Interviewer: The target is the S23 ribosomal protein from the Parcubacteria group.

Target sequence: MNPPPQLQAKNLVPVVIKLKDSYKLWQVLLAILPKTLRYSMGIKIDSLFVEVIEYTSMASFLEKSEKLPYLKVAIRKIDTIKILLMIVWENRGIDDKKYITISESLNEVGKMLGGWSGQLIKSASVKTSA

Starting binder: DEEFKALQKKFRGKYKAIMAKSEAEIAKIEASDEGSPEEKAALIRKRRRERAAKIFALLEQYIAELEKLEEKQ

In silico complex, binder last:
């Protein structure tokens, strides 16, 4: 009997919810950014956000053995977004509360993607005796 | 198991269709002689937001079908 796929709804649901909420919050922040930040940092952050959604989605639809590279890219892009948001905050593009809220939201996404990535690494290294 | 692979393939195809259509629309905006750079950037951002909304809807549909398969097992 083949083992079941590692892709389960319970693992995907929290990621999708949090990523969707993070993106909605980001759209609100992007709309209020000063023009000098919006067309430099704002555009870059927006592009990275959309790429996180895209890489996470592709990982969801790929076979287990193919998922890891896409998750790794999504995690790296999350980390880059967090750095750029810190710079936006340091340049007074968003206030402390908004910065903390979006940063914590992205930290949760990063933890979820990292956990998923770790599960895939663990599964790949385990030898099945069946 | 074959059912999970078929579901993944189905949604991979739908994802690729969304991406291809969106990329074609963005390419037209980029190639256009109309509009300021700021107007073009705003249109491209709007298309990206619309694409993201379609991708989230697709993921939610996938989750619903995945839950159905998991219930059968």
């Amino acid at each position: 009997m083949n083992p079941p796929p590692q892709l389960q709804a319970k693992n995907l649901v929290p990621v999708v919810i949090k990523l969707k909420d993070s993106y909605k919050l980001w759209q609100v922040l992007l709309a209020i950014l000063p023009k000098t930040l919006r067309y430099s940092m704002g555009i870059k952050i927006d592009s990275l956000f959309v790429e996180v959604i895209e890489y996470t989605s592709m990982a969801s639809f790929l076979e287990k053995s193919e998922k890891l590279p896409y998750l790794k890219v999504a995690i790296r892009k999350i980390d880059t977004i967090k750095i750029l948001l810190m710079i936006v905050w340091e340049n007074r593009g968003i206030d402390d509360k908004k910065y903390i809220t979006i940063s914590e939201s992205l930290n949760e996404v990063g933890k979820m993607l990292g956990g998923w990535s770790g599960q895939l690494i663990k599964s790949a290294s385990v030898k099945t005796s069946a | 198991d074959e059912e999970f692979k078929a579901l993944q393939k189905k949604f991979r195809g739908k994802y690729k269709a969304i991406m291809a259509k969106s990329e074609a629309e963005i390419a037209k905006i980029e190639a256009s002689d109309e509009g300021s750079p700021e107007e073009k950037a705003a249109l491209i951002r709007k298309r990206r937001r619309e694409r993201a909304a379609k991708i989230f809807a697709l993921l939610e549909q996938y989750i619903a079908e995945l839950e159905k398969l998991e219930e059968k097992q």

Every structure and binding outcome here is predicted from a model, not measured.

What happens with binder mutations F11->V, I55->F and Y62->W?

Designer: Predicted affinity is about unchanged, so the starting design remains the current lead. V11 still touches target F61, and F55 reaches target E54 as well as I53. W62 keeps the hydrogen bond to target S60's backbone but loses target L12. Gains and losses may cancel.

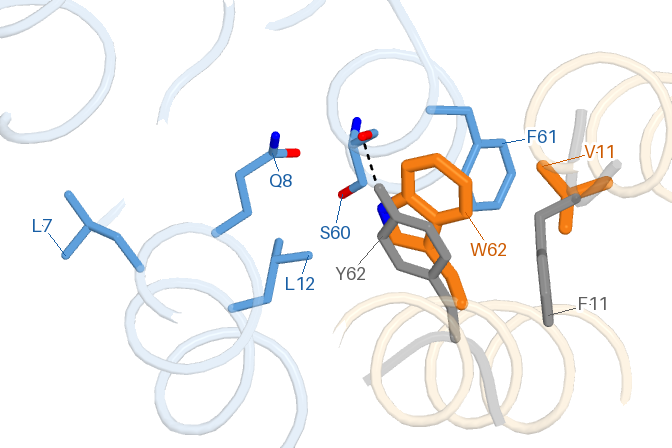
Y62->W and F11->V, with old side chains gray, new ones orange, and target residues including L12, S60 and F61 blue. Here and below, any dashes link polar atoms that lie close in one sampled model; the text counts only contacts that most of the models share.

Interviewer: What about R48->K and E70->Y, both in the second helix?

Designer: Predicted affinity rises, and this becomes the current lead. Y70 trades a hydrogen bond to target A9's backbone for packing against target P5, Q6 and A9, while K48 largely withdraws from target V50. Binder R49 also gains a salt bridge to target D46. An aromatic ring suits proline, but neither mutation can be credited alone.

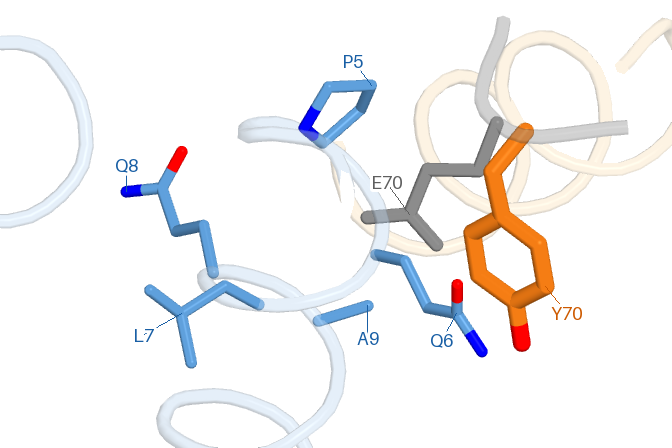
E70->Y beside target P5, Q6, Q8 and A9.

Interviewer: And F4->I, Q8->N and L69->R?

Designer: The calculation disfavors them. The shorter N8 touches target F61 but lacks glutamine's hydrogen bond to target L62's backbone. I4 loses target P4 and Q8 while gaining N2, and R69 leaves target P5. Any of these losses could contribute.

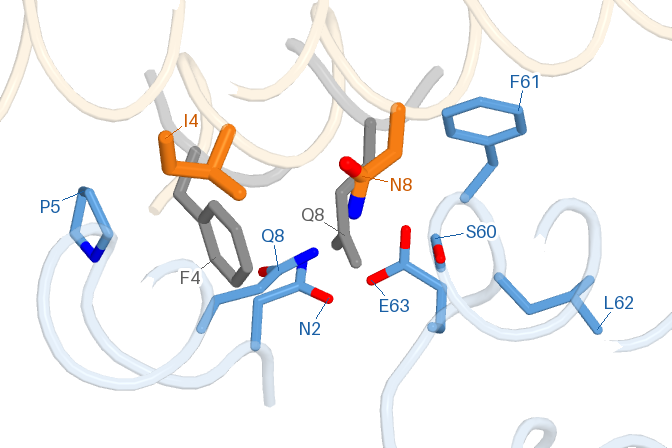
Q8->N and F4->I with target N2, P5, F61 and L62.

Interviewer: What does Q8->Y do alone?

Designer: Predicted affinity falls sharply. In the first helix, Y8 hydrogen-bonds to target E63 instead of L62's backbone, and binder R12 loses its bond to target F61's backbone. The bulky ring may disturb the local fit.

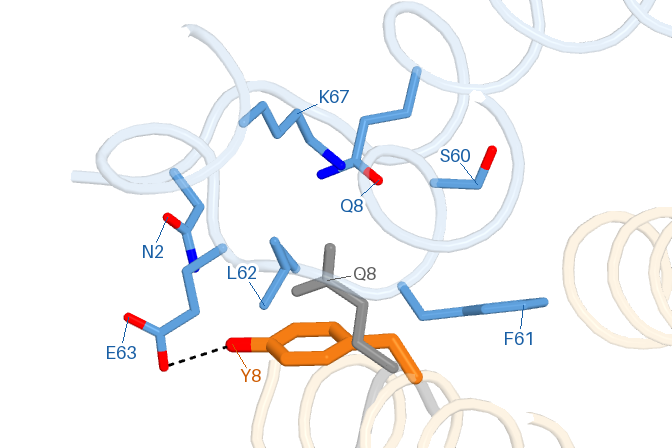
Q8->Y near target F61, L62 and E63.

Interviewer: How about A42->D, in the second helix?

Designer: It is predicted to be harmless, but brings no gain and is not kept. Alanine has no steady target contact, whereas aspartate rests against target Y39 and hydrogen-bonds to it. Binder R45 loses target I43 and binder R49 loses its salt bridge, which may offset that.

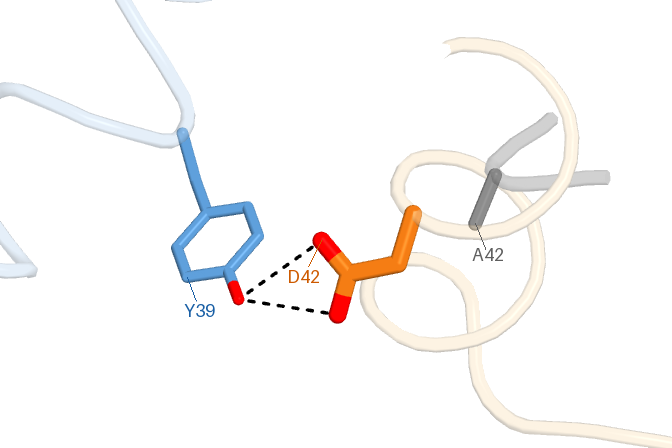
A42->D beside target Y39.

Interviewer: What comes of I55->L?

Designer: The calculation favors it, and it joins the current lead. Midway along the second helix, L55 keeps target I53 and adds E54. Leucine's different branching may fit better. The added contact is probably not the whole explanation, since F55 also makes it in a combination that shows no gain.

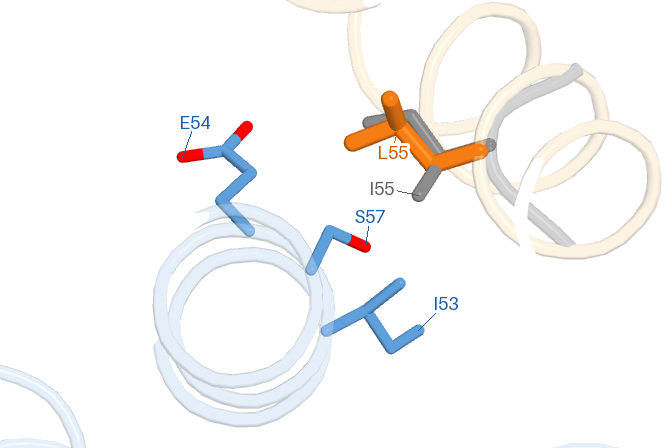
I55->L with target I53, E54 and S57.

Interviewer: Suppose the mutations are F11->Y, K54->G and E71->A.

Designer: Predicted affinity holds level, and the current lead stays. Y11 lies against target F61 as phenylalanine does. Binder positions 54 and 71 have no steady target contact before or after.

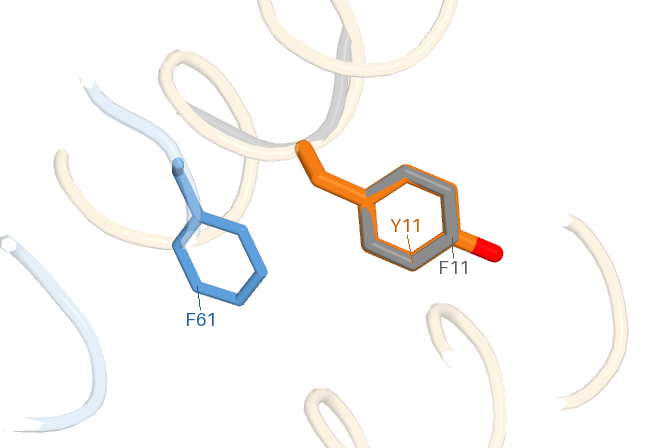
F11->Y beside target F61.

Interviewer: What about Q8->Y with the reversal Y70->E?

Designer: That pair is strongly disfavored by the calculation. E70 only grazes target Q6 and A9, giving up tyrosine's packing on P5 and Q6. Y8 retains the bond to target L62's backbone here, so that bond alone is not enough. Binder F4 loses target P4 and Q8, and binder R12 loses target M58.

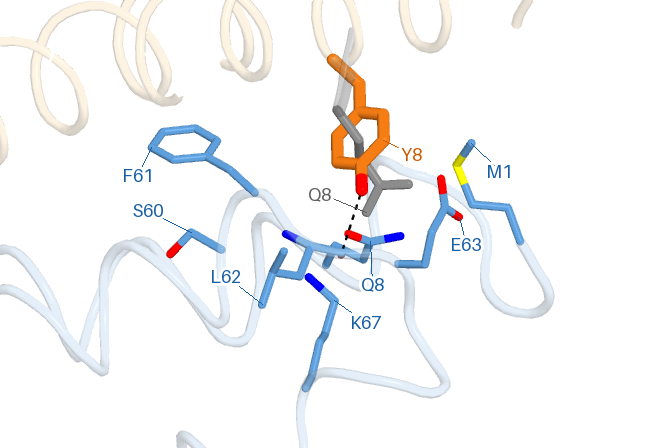
Q8->Y among target Q8, F61, L62 and E63.

Interviewer: And Q8->Y, A42->D and Y70->E together?

Designer: Predicted affinity again falls steeply. Y8 lies across target F61, L62 and E63 without the backbone bond. D42 scarcely reaches target Y39, and E70 bonds to target Q6's backbone but leaves P5. Y8 is the likeliest cause, given its effect alone.

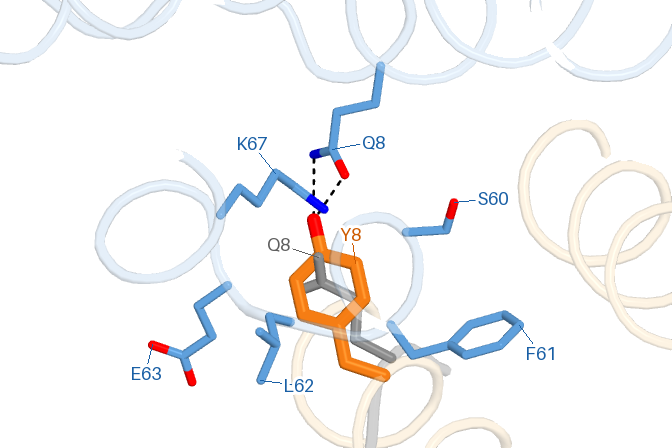
Q8->Y with target S60, F61, L62 and E63.

Interviewer: How do F56->Y, L58->Y and L59->R fare?

Designer: They are predicted to be very harmful. The model cannot place this variant reliably, so its contacts are unknown. In the current lead, F56 meets target L19, K20 and I53, L58 meets target F61, and L59 sits among target L12, V16, S57 and F61. Burying arginine's charge in that largely hydrophobic patch is a plausible problem, though the tyrosines may contribute.

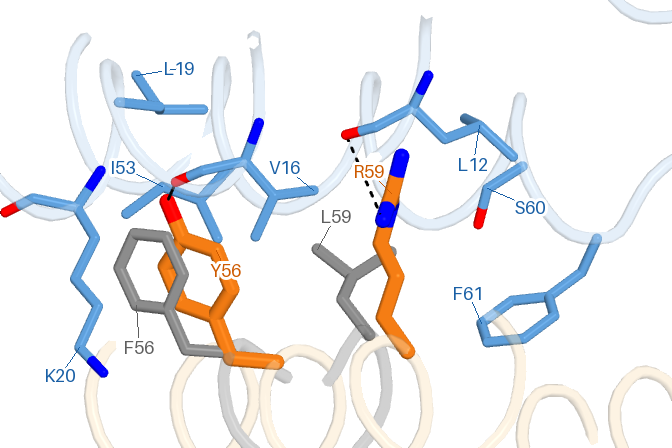
L59->R and F56->Y with target L12, V16, L19, I53 and F61.

Interviewer: What about K16->R, R51->L and I63->T?

Designer: The calculation shows no real preference, so they are not kept. L51 gives up the salt bridge to target E54, and T63 holds target L12 and V13 but loses V16. Binder position 16 only brushes target M58 either way. New packing of binder A52 and F56 against target Y23 may compensate.

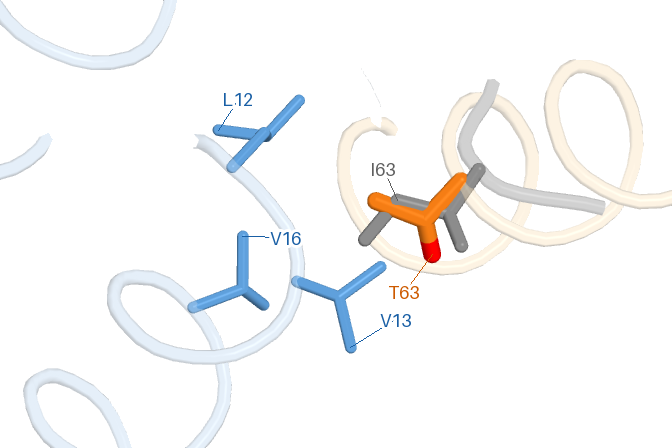
I63->T beside target L12, V13 and V16.

Interviewer: And F4->T with Y15->I, in the first helix?

Designer: There is a large fall in predicted affinity. I15 still touches target S57, M58 and F61, but loses tyrosine's packing on target E54 and the hydrogen bond to its backbone. T4 retains almost none of phenylalanine's contact with target P4, P5 and Q8. Both mutations remove a long-reaching ring, and their effects cannot be separated.

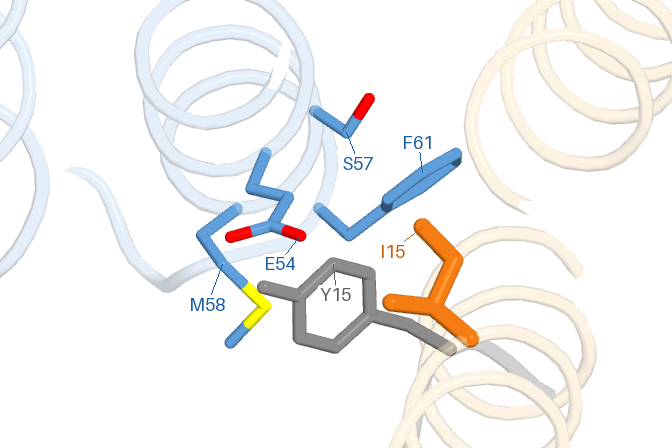
Y15->I with target E54, S57, M58 and F61.

Interviewer: What does Q8->Y do alone, now that the current lead has L55?

Designer: It remains strongly disfavored by the calculation. Y8 bonds to the backbones of target F61 and L62, yet binder F4 loses target Q8, binder R12 loses target M58, and binder Y62 loses its bond to target S60. Across these variants, tyrosine seems to make its own contacts at the expense of others.

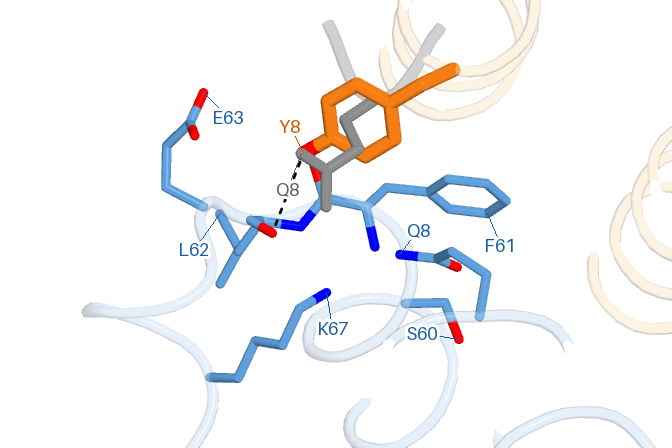
Q8->Y near target Q8, S60, F61 and L62.

Interviewer: How about F56->M and L59->E?

Designer: Predicted affinity falls. M56 keeps the same target partners as phenylalanine. E59 hydrogen-bonds to target S57 and S60, but loses target L12 and puts a charge beside target V16 and F61. Those bonds may not repay the cost of stripping water from a carboxylate, although M56 could share the blame.

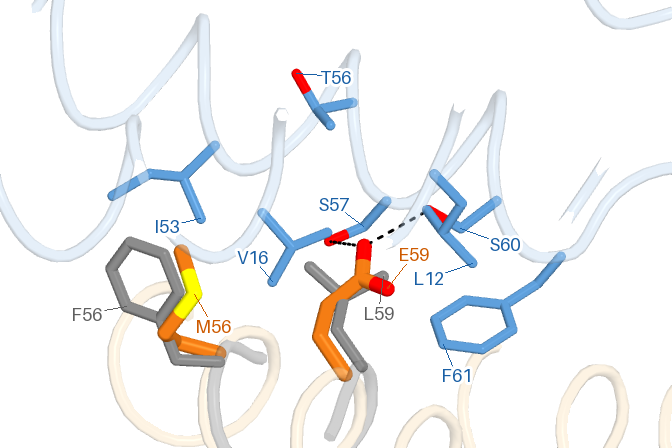
L59->E and F56->M with target V16, I53, S57, S60 and F61.

Interviewer: What follows from D1->A, Q8->S and F56->L?

Designer: The set is predicted to be very harmful. S8 loses the bond to target L62 and hardly reaches F61, while L56 loses target L19. Binder position 1 has no steady contact either way, so the smaller side chains at 8 and 56 are the likelier causes.

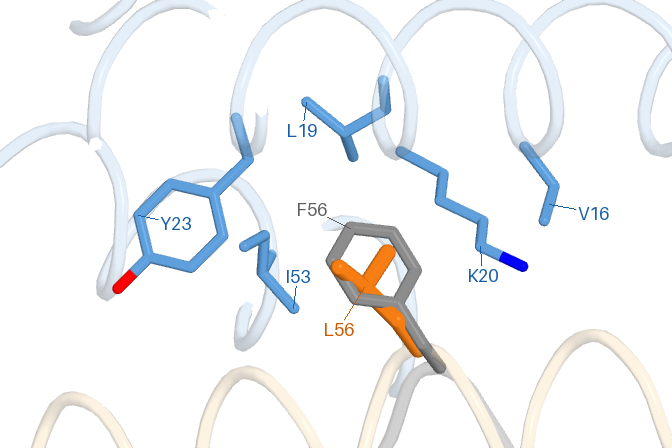
F56->L beside target L19, K20, Y23 and I53.

Interviewer: And R49->A with Q73->N?

Designer: Predicted affinity barely moves, and the current lead stands. A49 loses the salt bridge to target D46 and only skims Y23, suggesting that the bridge is dispensable. Position 73, at the binder's tip, has no steady target contact in either form.

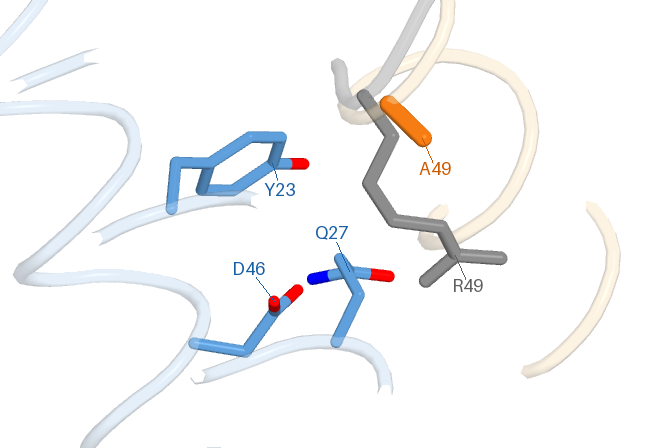
R49->A with target Y23, Q27 and D46.

Interviewer: What about K5->R?

Designer: It is neutral in the calculation and is not carried forward. Lysine makes no steady target contact, and arginine, with the same charge, only brushes target E63.

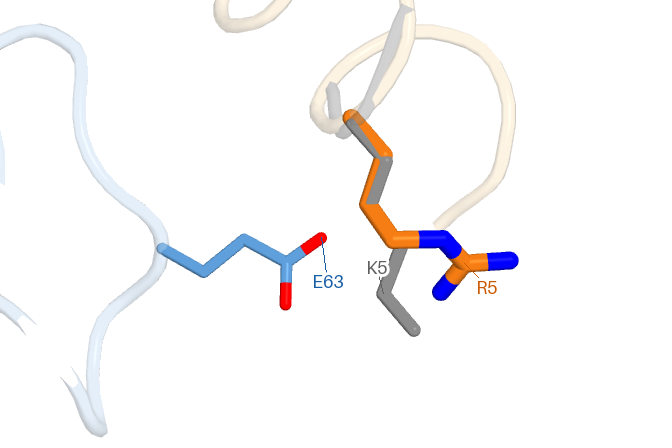
K5->R near target E63.

Interviewer: How do A42->D, R45->L and Y70->E fare together?

Designer: They are predicted to be helpful, and this variant becomes the current lead. D42 forms a salt bridge with target R38, and both packs against and hydrogen-bonds to target Y39. Where R45 touches target I43, L45 spans L30, I43 and D46. E70 leaves target P5 and Q6 for Q8 and A9, bonding to A9's backbone. Binder E38 gains a salt bridge to target K35, while binder F4 loses its packing.

Leucine may suit the hydrophobic patch and help D42 settle, since A42->D alone gives no gain on an earlier lead. No variant isolates L45, however.

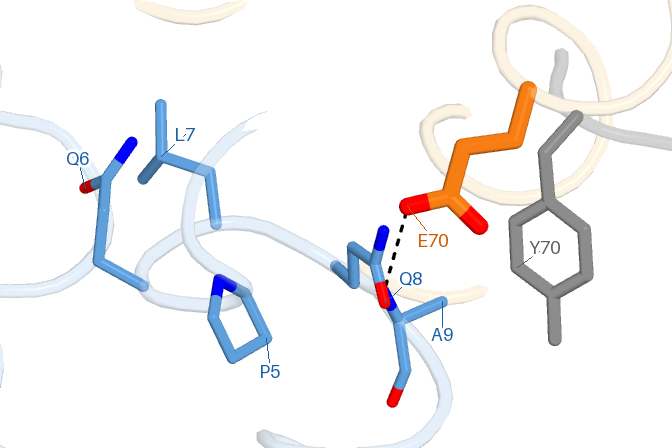
Y70->E beside target P5, Q6, Q8 and A9.

Interviewer: Which design comes out best overall?

Designer: That one, with predicted affinity far above the start and a confidently modeled interface. It carries A42->D, R45->L, R48->K and I55->L, with position 70 back at glutamate.

Final binder: DEEFKALQKKFRGKYKAIMAKSEAEIAKIEASDEGSPEEKADLILKRKRERAAKLFALLEQYIAELEKLEEKQ

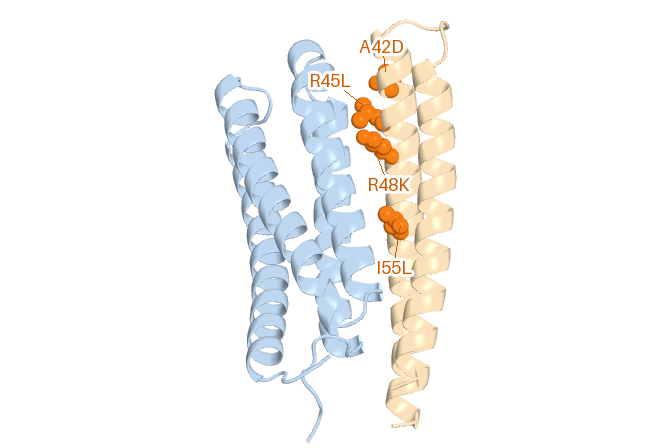
The whole final complex, with the target pale blue, the binder pale orange, and side chains that differ from the start as orange spheres.

Interviewer: What does this target want from a binder?

Designer: The predictions favor a hydrophobic face on the binder's second helix, where L55, F56, L58, L59, Y62 and I63 cover target L12, V16, L19, Y23, I53 and F61. Leucine at 55 is the only gain traced to a single mutation. On the first helix, they favor glutamine at 8 and tyrosine at 15, which, along with binder R12, surround target F61 and hydrogen-bond to the target's backbone.

Toward the edge, they favor aspartate at binder 42, facing target R38 and Y39, combined with leucine at 45 against target L30 and I43. Binder positions 5, 11, 49, 51, 62 and 63 tolerate the substitutions tried, and both glutamate and tyrosine at 70 appear in favored variants.

The clearest thing to avoid is tyrosine at binder 8. With less certainty, because the mutations come in groups, the predictions also disfavor shorter side chains at 8, a charge at 59, and losing the ring at 15 or 56.